The target is a bacterial pyruvate/ketoisovalerate oxidoreductase catalytic domain-containing protein, possibly just one domain of it: MGTTNVLFAGVGGQGIILASKILTKCAFVSGYRVKESELHGMAQRGGSVTSHVRFGEEIYSPLIQRGKADFLIALEELEGLRYAYYLKPHGKVILNRKKVKPSFMNPSCAPYPDDVATQLTSMDFDVDTVNAFEIANDLGNPKMENITVMGVLSRYLPFIISVWERVIKESVPAKTIDINLTAFRKGRDCAGGKG

The starting binder is a nanobody (VHH): QVQLQESGGGSVQAGGSLRLSCVASGSSFIIFGADWYRQAPGKQRELVAGITDEGITDYGDFVKGRFTISRDNAKNTVYLQMDSLKPEDTAVYYCAALILLSSGRVRRYWGHGTQVTVSS

Predicted starting complex, target first:
């Protein structure tokens, strides 16, 4: 059993910090060593956010070396491309179909890409796509995007579902427990999807 | 199209310092991240340092605090400050960058390299 490296990428306000703390706690209660580090860009709300989570038998550094990520969890499409070079060859991407156009992006420099999943696949990564906003919105709370994406991820990690659900219950406001668990389960149903 | 050009290499005595620069030029692009690699004769190319557009850095194990990567986004320039240089740092140093093109495609570009020679 070696180290599993999970990189979360997105923009501020997408709940990346909560998602990475849930993963960290799941790893800890499942008996793994785990380290986590959050990194921000200098931009205001809507700027780049990443979280590095590493778990296994022995973890010496909280940061994932480039080319060493097993999973890239991209809550925003452009951020998925931005951090793709962290992935191992044939690494796994869980790509949320969400575009948050940066307000400072100069259209004459580069347009927001339309074909992110295709570009990641052409780089030989294993890509699951999910429209977590649509799923969360259909449940009545679009803020559940992050937990929906965690449902997809949970199918690929060695933690049993009762651990995931217990940690979610302990990590979210009491009034939101039921909708977060529903979002998580919906996300699990999307694993392997191209949607 | 984008071109990367390194400068600042040269010869220096052990214990000395050099500052490498890498300038990206061309038509419309956004730099996502940039790296310095090095390759000595008969050796594989190895990562020296990397930096993202948010300033997240990483370094090869052999650096041991002697080198610092930085960037100036206004000038599309990436720097490598190399201090306490050793003869084993002698290599061709290459700049590489991950770039979002005006086509919407992301590609990695490489510079031509600059020679660093450290004498005893």
């Amino acid at each position: 059993m070696g180290t599993t490296n999970v990189l979360f990428a997105g923009v501020g306000g997408q709940g990346i910090i909560l998602a990475s703390k849930i993963l960290t706690k799941c790893a800890f209660v499942s008996g793994y060593r785990v380290k986590e580090s959050e990194l921000h860009g200098m931009a205001q709300r809507g700027g780049s956010v990443t979280s590095h989570v590493r778990f296994g038998e022995e973890i010496y550094s909280p940061l994932i070396q480039r080319g060493k990520a097993d999973f890239l969890i991209a809550l925003e499409e452009l951020e998925g491309l931005r951090y793709a070079y962290y992935l191992k060859p044939h690494g796994k991407v869980i790509l949320n179909r969400k575009k948050v156009k940066p307000s400072f992006m100069n259209p004459s420099c580069a347009p927001y890409p339309d074909d992110v999943a295709t570009q990641l696949t052409s780089m030989d990564f294993d890509v699951d796509t999910v429209n977590a906003f649509e799923i969360a919105n259909d449940l009545g709370n679009p803020k559940m995007e992050n937990i929906t994406v965690m449902g997809v991820l949970s199918r690929y990690l060695p933690f049993i579902i009762s651990v995931w659900e217990r940690v979610i219950k302990e990590s979210v406001p009491a009034k939101t427990i039921d909708i977060n668990l529903t979002a998580f389960r919906k996300g699990r149903d999307c694993a392997g999807g191209k949607g | 199209q984008v071109q990367l050009q390194e400068s600042g290499g040269g010869s220096v005595q052990a214990g000395g310092s050099l500052r490498l620069s890498c300038v990206a030029s061309g038509s419309s692009f956004i730099i996502f991240g940039a790296d310095w690699y090095r390759q000595a004769p008969g050796k594989q190319r190895e990562l020296v340092a990397g930096i993202t557009d948010e300033g997240i850095t990483d370094y090869g194990d052999f650096v041991k605090g002697r080198f610092t990567i930085s960037r100036d986004n206004a000038k599309n320039t990436v720097y490598l400050q190399m201090d306490s240089l050793k003869p084993e740092d002698t290599a061709v140093y290459y700049c590489a960058a991950l770039i979002l093109l005006s086509s919407g495609r992301v590609r990695r570009y490489w510079g031509h390299g600059t020679q660093v020679t450290v004498s005893s």

Residues are numbered sequentially along each chain, not by an antibody scheme. All structures and outcomes here come from computation, and none is measured in an experiment.

The site on the target combines helical residues, including L78, L81, R82, Y83, Y85 and Q119, with strand residues L39, H40 and S48. Loops contribute G41, M42, R66 and a stretch from P102 to D115. In the starting model, the nanobody's CDR1 lies against that stretch and the helix bearing R82, CDR2 reaches the strands, and CDR3 meets target L81, Y85, A110 and Q119. Each new design is built on the working design, the best so far, and compared with it.

## Design 1: S28G

S28G in CDR1 leaves predicted binding essentially unchanged. The serine rests against target C109, whereas glycine, with no side chain, only grazes it. That small contact seems to contribute little, and the working design keeps S28.

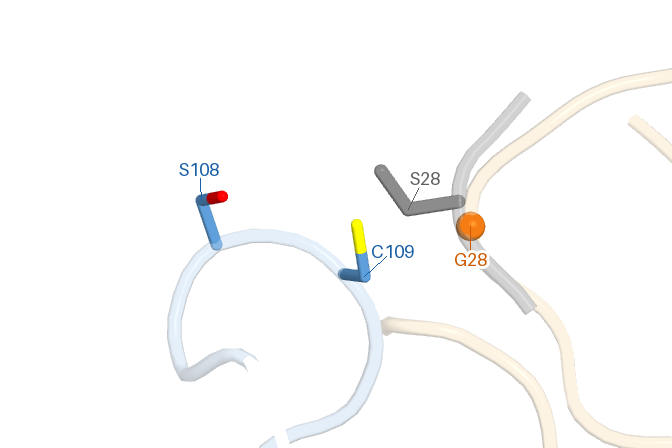
S28G beside target S108 and C109, with the old side chain in gray, the new one in orange and target residues in blue. Dashes in these pictures mark polar contacts in a single prediction; a bond that most other predictions lack is treated as absent in the text.

## Design 2: V106E

V106E in CDR3 is predicted to be severely damaging. The valine sits against target L81, and its backbone hydrogen-bonds to target Q119. With glutamate, no reliable binding pose emerges, so there are no new contacts to compare. A charged group is probably a poor replacement for a hydrophobic one next to leucine. V106 stays.

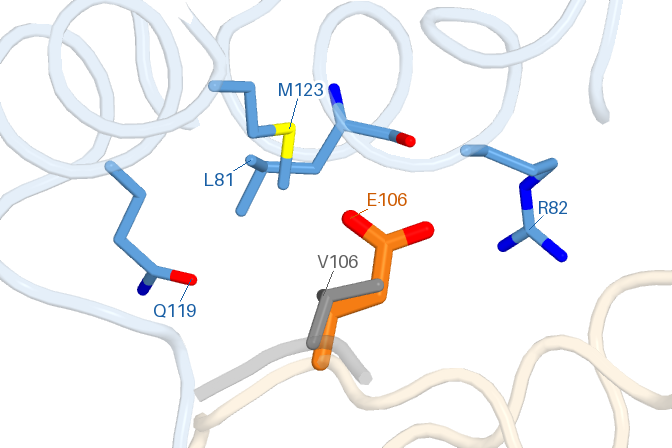
V106E laid onto the earlier design's pose, with target L81, R82, Q119 and M123.

## Design 3: R105K

Predicted binding is improved by R105K, also in CDR3. The arginine only brushes target D115, Q119 and S122, while lysine forms a salt bridge with D115 and lies along Q119. Both are positive, so the difference may lie in how well the shorter lysine places its charge.

Elsewhere, binder D53 meets target F104, and binder E54 gains a backbone hydrogen bond with target M42. Binder F32 and D35 lose packing against target L81 and R66, respectively. The working design now carries R105K.

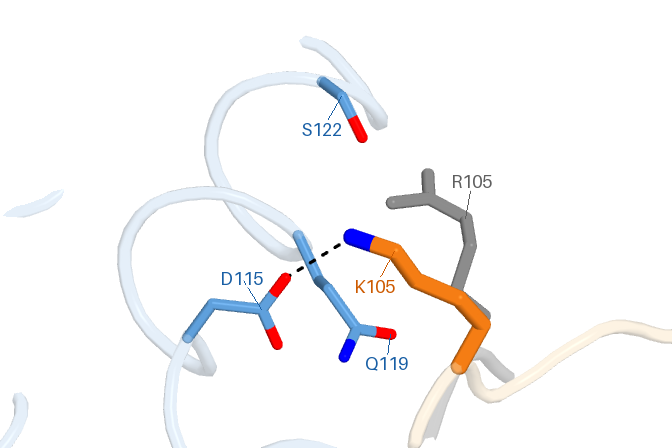
R105K with target D115, Q119 and S122.

## Design 4: R108K

With R108K in CDR3, predicted binding is reduced. The arginine lies near the like charge of target R66, and lysine makes no lasting target contact. The pose also shifts: binder S28, F32 and T52 pick up contacts, but D53 leaves target F104, and E54 loses its hold on target M42 and S48. Those CDR2 losses may outweigh any relief from repulsion. R108 is retained.

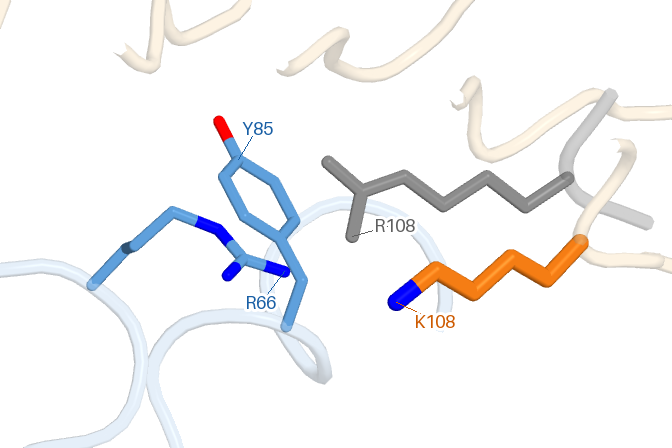
R108K with target R66 and Y85.

## Design 5: F29E

F29E in CDR1 is predicted to be damaging. The phenylalanine hardly reaches target C109, and glutamate has no consistent partner. The larger change is next door, where binder I30 loses target M105, C109 and A110 and meets F104 instead. F29 may therefore help shape the loop that presents I30, and it remains in the working design.

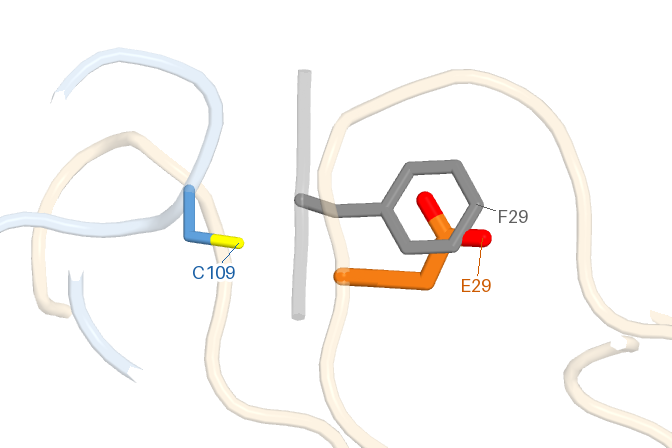
F29E near target C109.

## Design 6: D35F

Predicted binding is sharply reduced by D35F in CDR1. The aspartate forms a salt bridge with target R66, and the phenylalanine variant cannot be placed on the target with confidence. Losing the charge pair, adding a bulky ring, or both could be responsible. D35 is kept.

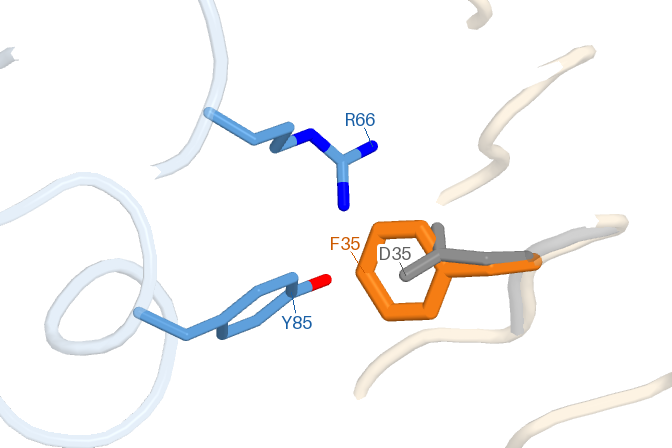
D35F laid onto the earlier design's pose, with target R66 and Y85.

## Design 7: F32L

F32L in CDR1 is predicted to be strongly advantageous. The phenylalanine packs against target L78 and R82, with a backbone hydrogen bond to R82. Leucine preserves both interactions with R82 and adds nothing new, so the contacts alone do not explain the gain. A smaller, branched hydrophobic side chain may simply fit this helix better than a rigid ring. The working design becomes F32L/R105K.

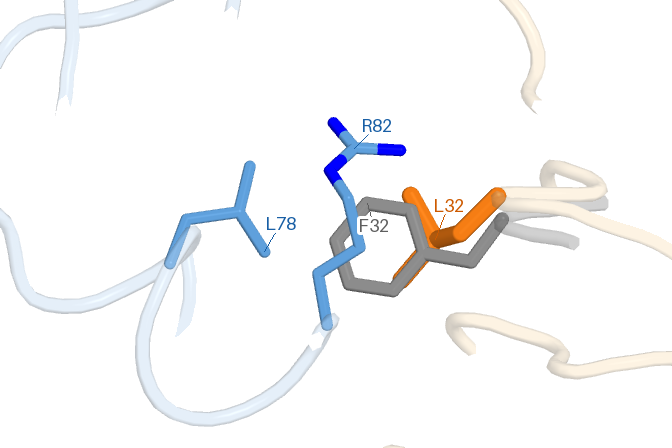
F32L with target L78 and R82.

## Design 8: D58E

D58E in CDR2 is predicted to be tolerated, without a clear benefit. Both acids form a salt bridge with target R66, and the longer glutamate also hydrogen-bonds to target Y86. An extra hydrogen bond need not help, since polar groups give up bonds to water to make it. The working design keeps D58.

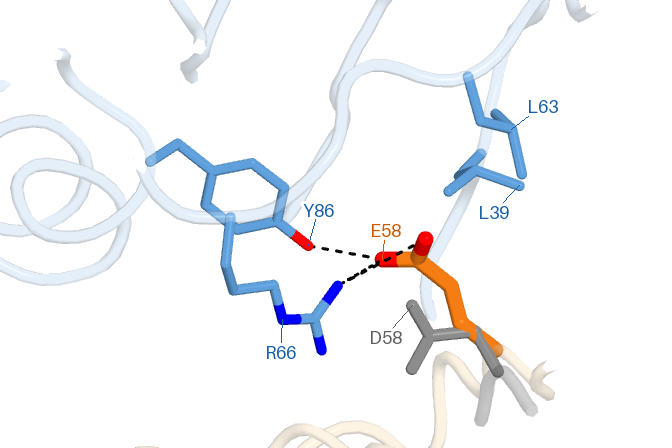
D58E with target L39, L63, R66 and Y86.

## Design 9: E54Y

For E54Y in CDR2, predicted binding is improved. The glutamate lies against target G47, S48 and F104 and hydrogen-bonds to the S48 backbone. Tyrosine gives up that bond and the G47 contact, but packs against S48, R82, P102 and F104, while its backbone bonds to that of target M42. A broad ring plausibly suits the proline and phenylalanine better than a carboxylate does. The working design is now F32L/E54Y/R105K.

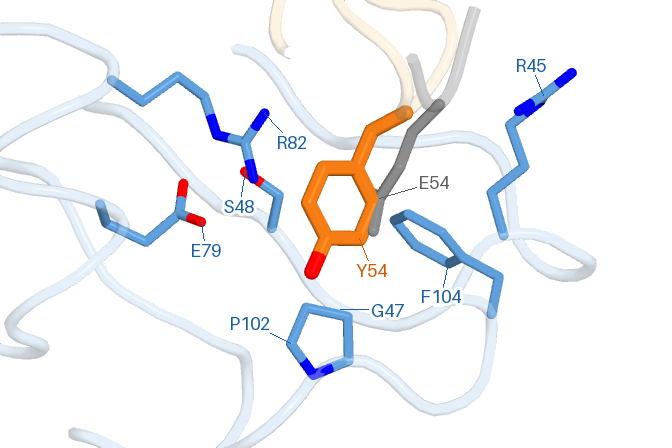
E54Y with target R45, G47, S48, E79, R82, P102 and F104.

## Design 10: Y54W

Y54W makes little difference to predicted binding. Tryptophan keeps the backbone bond with target M42 and the packing against S48, P102 and F104, exchanging R82 for G47. This supports a preference for an aromatic side chain, with no evident reward for a larger one. Y54 stays.

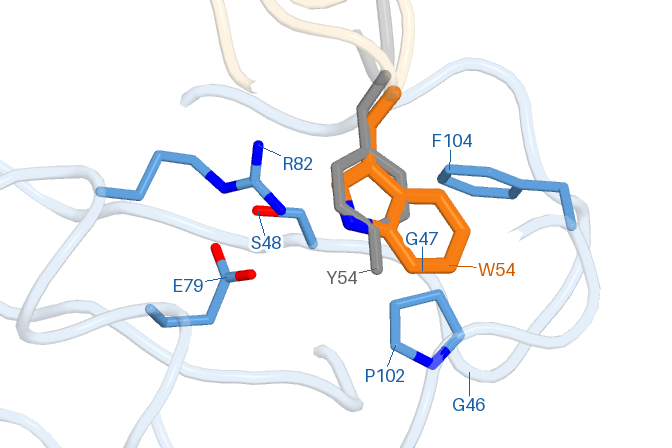
Y54W with target G46, G47, S48, E79, R82, P102 and F104.

## Design 11: T52E

Predicted binding falls steeply with T52E in CDR2. The threonine makes only glancing contact with target Y83, and glutamate does little more with S48 and Y83. Binder R108 also comes near the like charge of target R66. These small changes do not account for so large a loss, though placing an unpaired charge at the interface could be costly. T52 is retained.

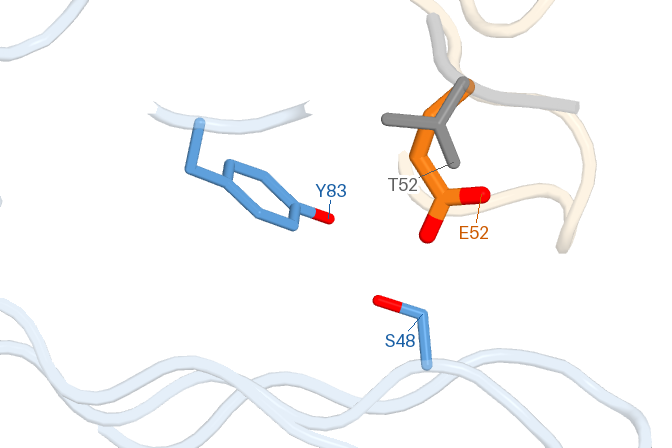
T52E with target S48 and Y83.

## Design 12: I30M

I30M in CDR1 is predicted to be neutral. Isoleucine covers target M105, C109 and A110, while methionine covers F104, M105 and A110. Binder Y54 loses its backbone bond with target M42, with no clear net cost. This largely nonpolar patch appears to accept either hydrophobic side chain, and I30 remains.

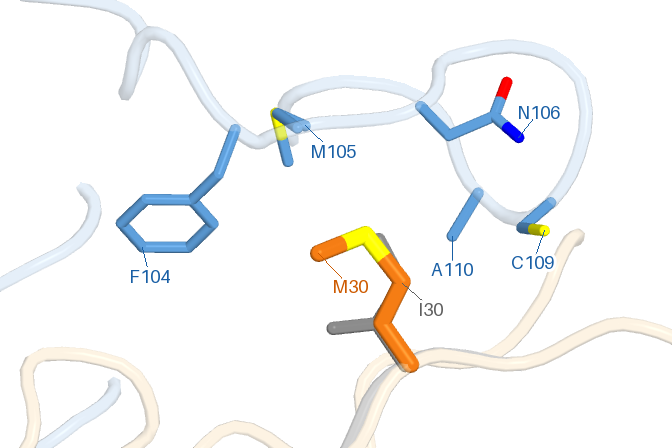
I30M with target F104, M105, N106, C109 and A110.

## Design 13: L32F

L32F, which restores the original CDR1 residue, is predicted to be damaging. In the working design, leucine now touches target L78 as well as R82. Phenylalanine touches both too, but lacks the backbone hydrogen bond to R82. Binder Y54 also loses its bond with target M42, and binder L100 leaves target P113. Leucine is thus favored with either glutamate or tyrosine at binder position 54, and it stays.

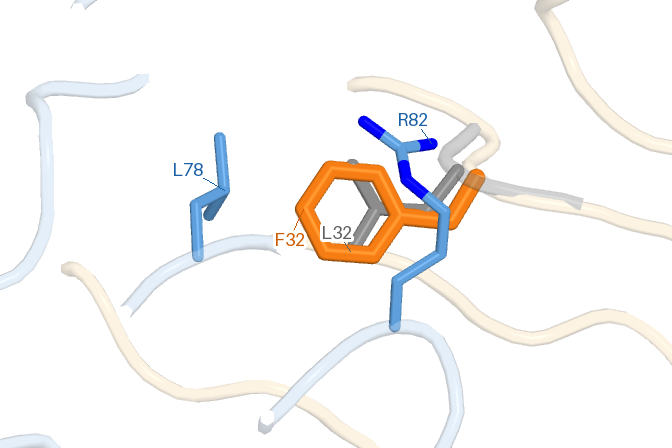
L32F with target L78 and R82.

## Design 14: S102W

Predicted binding is about the same with S102W in CDR3. The serine skims target C109, A110 and P111, whereas tryptophan packs against them all. The added surface brings no evident gain, perhaps because this position lies at the rim of the interface. S102 is kept.

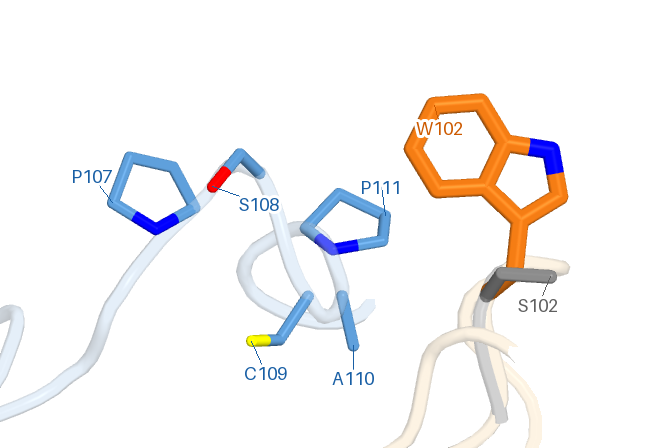
S102W with target P107, S108, C109, A110 and P111.

## Design 15: G50S

G50S in CDR2 lowers predicted binding. Glycine scarcely meets target R66, while serine hydrogen-bonds to it, as does binder Y37. However, binder D58 loses its salt bridge with R66, and binder R108 comes close to that positive charge. Binder Y54 and I56 also lose contacts with target M42 and L39, respectively. Even a small side chain here seems to disturb a more useful arrangement, so G50 stays.

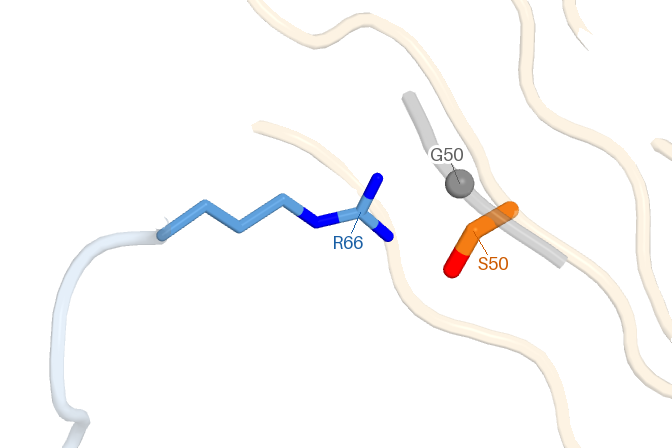
G50S with target R66.

## What the target favors

The best design overall is F32L/E54Y/R105K, with a confidently modelled interface and predicted binding far better than at the start: QVQLQESGGGSVQAGGSLRLSCVASGSSFIILGADWYRQAPGKQRELVAGITDYGITDYGDFVKGRFTISRDNAKNTVYLQMDSLKPEDTAVYYCAALILLSSGKVRRYWGHGTQVTVSS

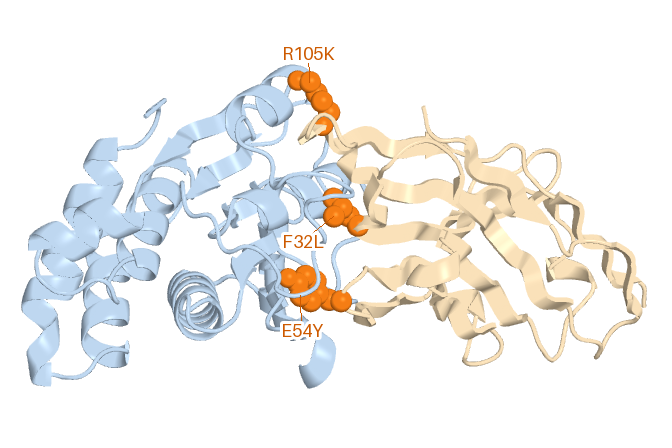
The whole final complex, with the target in pale blue, the binder in pale orange and the side chains that differ from the start as orange spheres.

The predictions favor hydrophobic side chains of suitable shape: leucine over phenylalanine at binder position 32, against target L78 and R82; valine at 106, against target L81; and isoleucine or methionine at 30, against target M105 and A110. Binder position 54 suits tyrosine or tryptophan beside target P102 and F104.

Charge is favored where it has a partner. Binder D35 and either acid at 58 pair with target R66, and lysine at binder position 105 pairs with target D115. Binder D53 also pairs with target R82 in the model, although no design tests it.

The predictions argue against glutamate at binder positions 29, 52 and 106, phenylalanine at 35, serine at 50 and lysine at 108. They favor keeping F29, G50 and T52 even though these hardly touch the target, and show no clear gain from the extra contacts of D58E or S102W.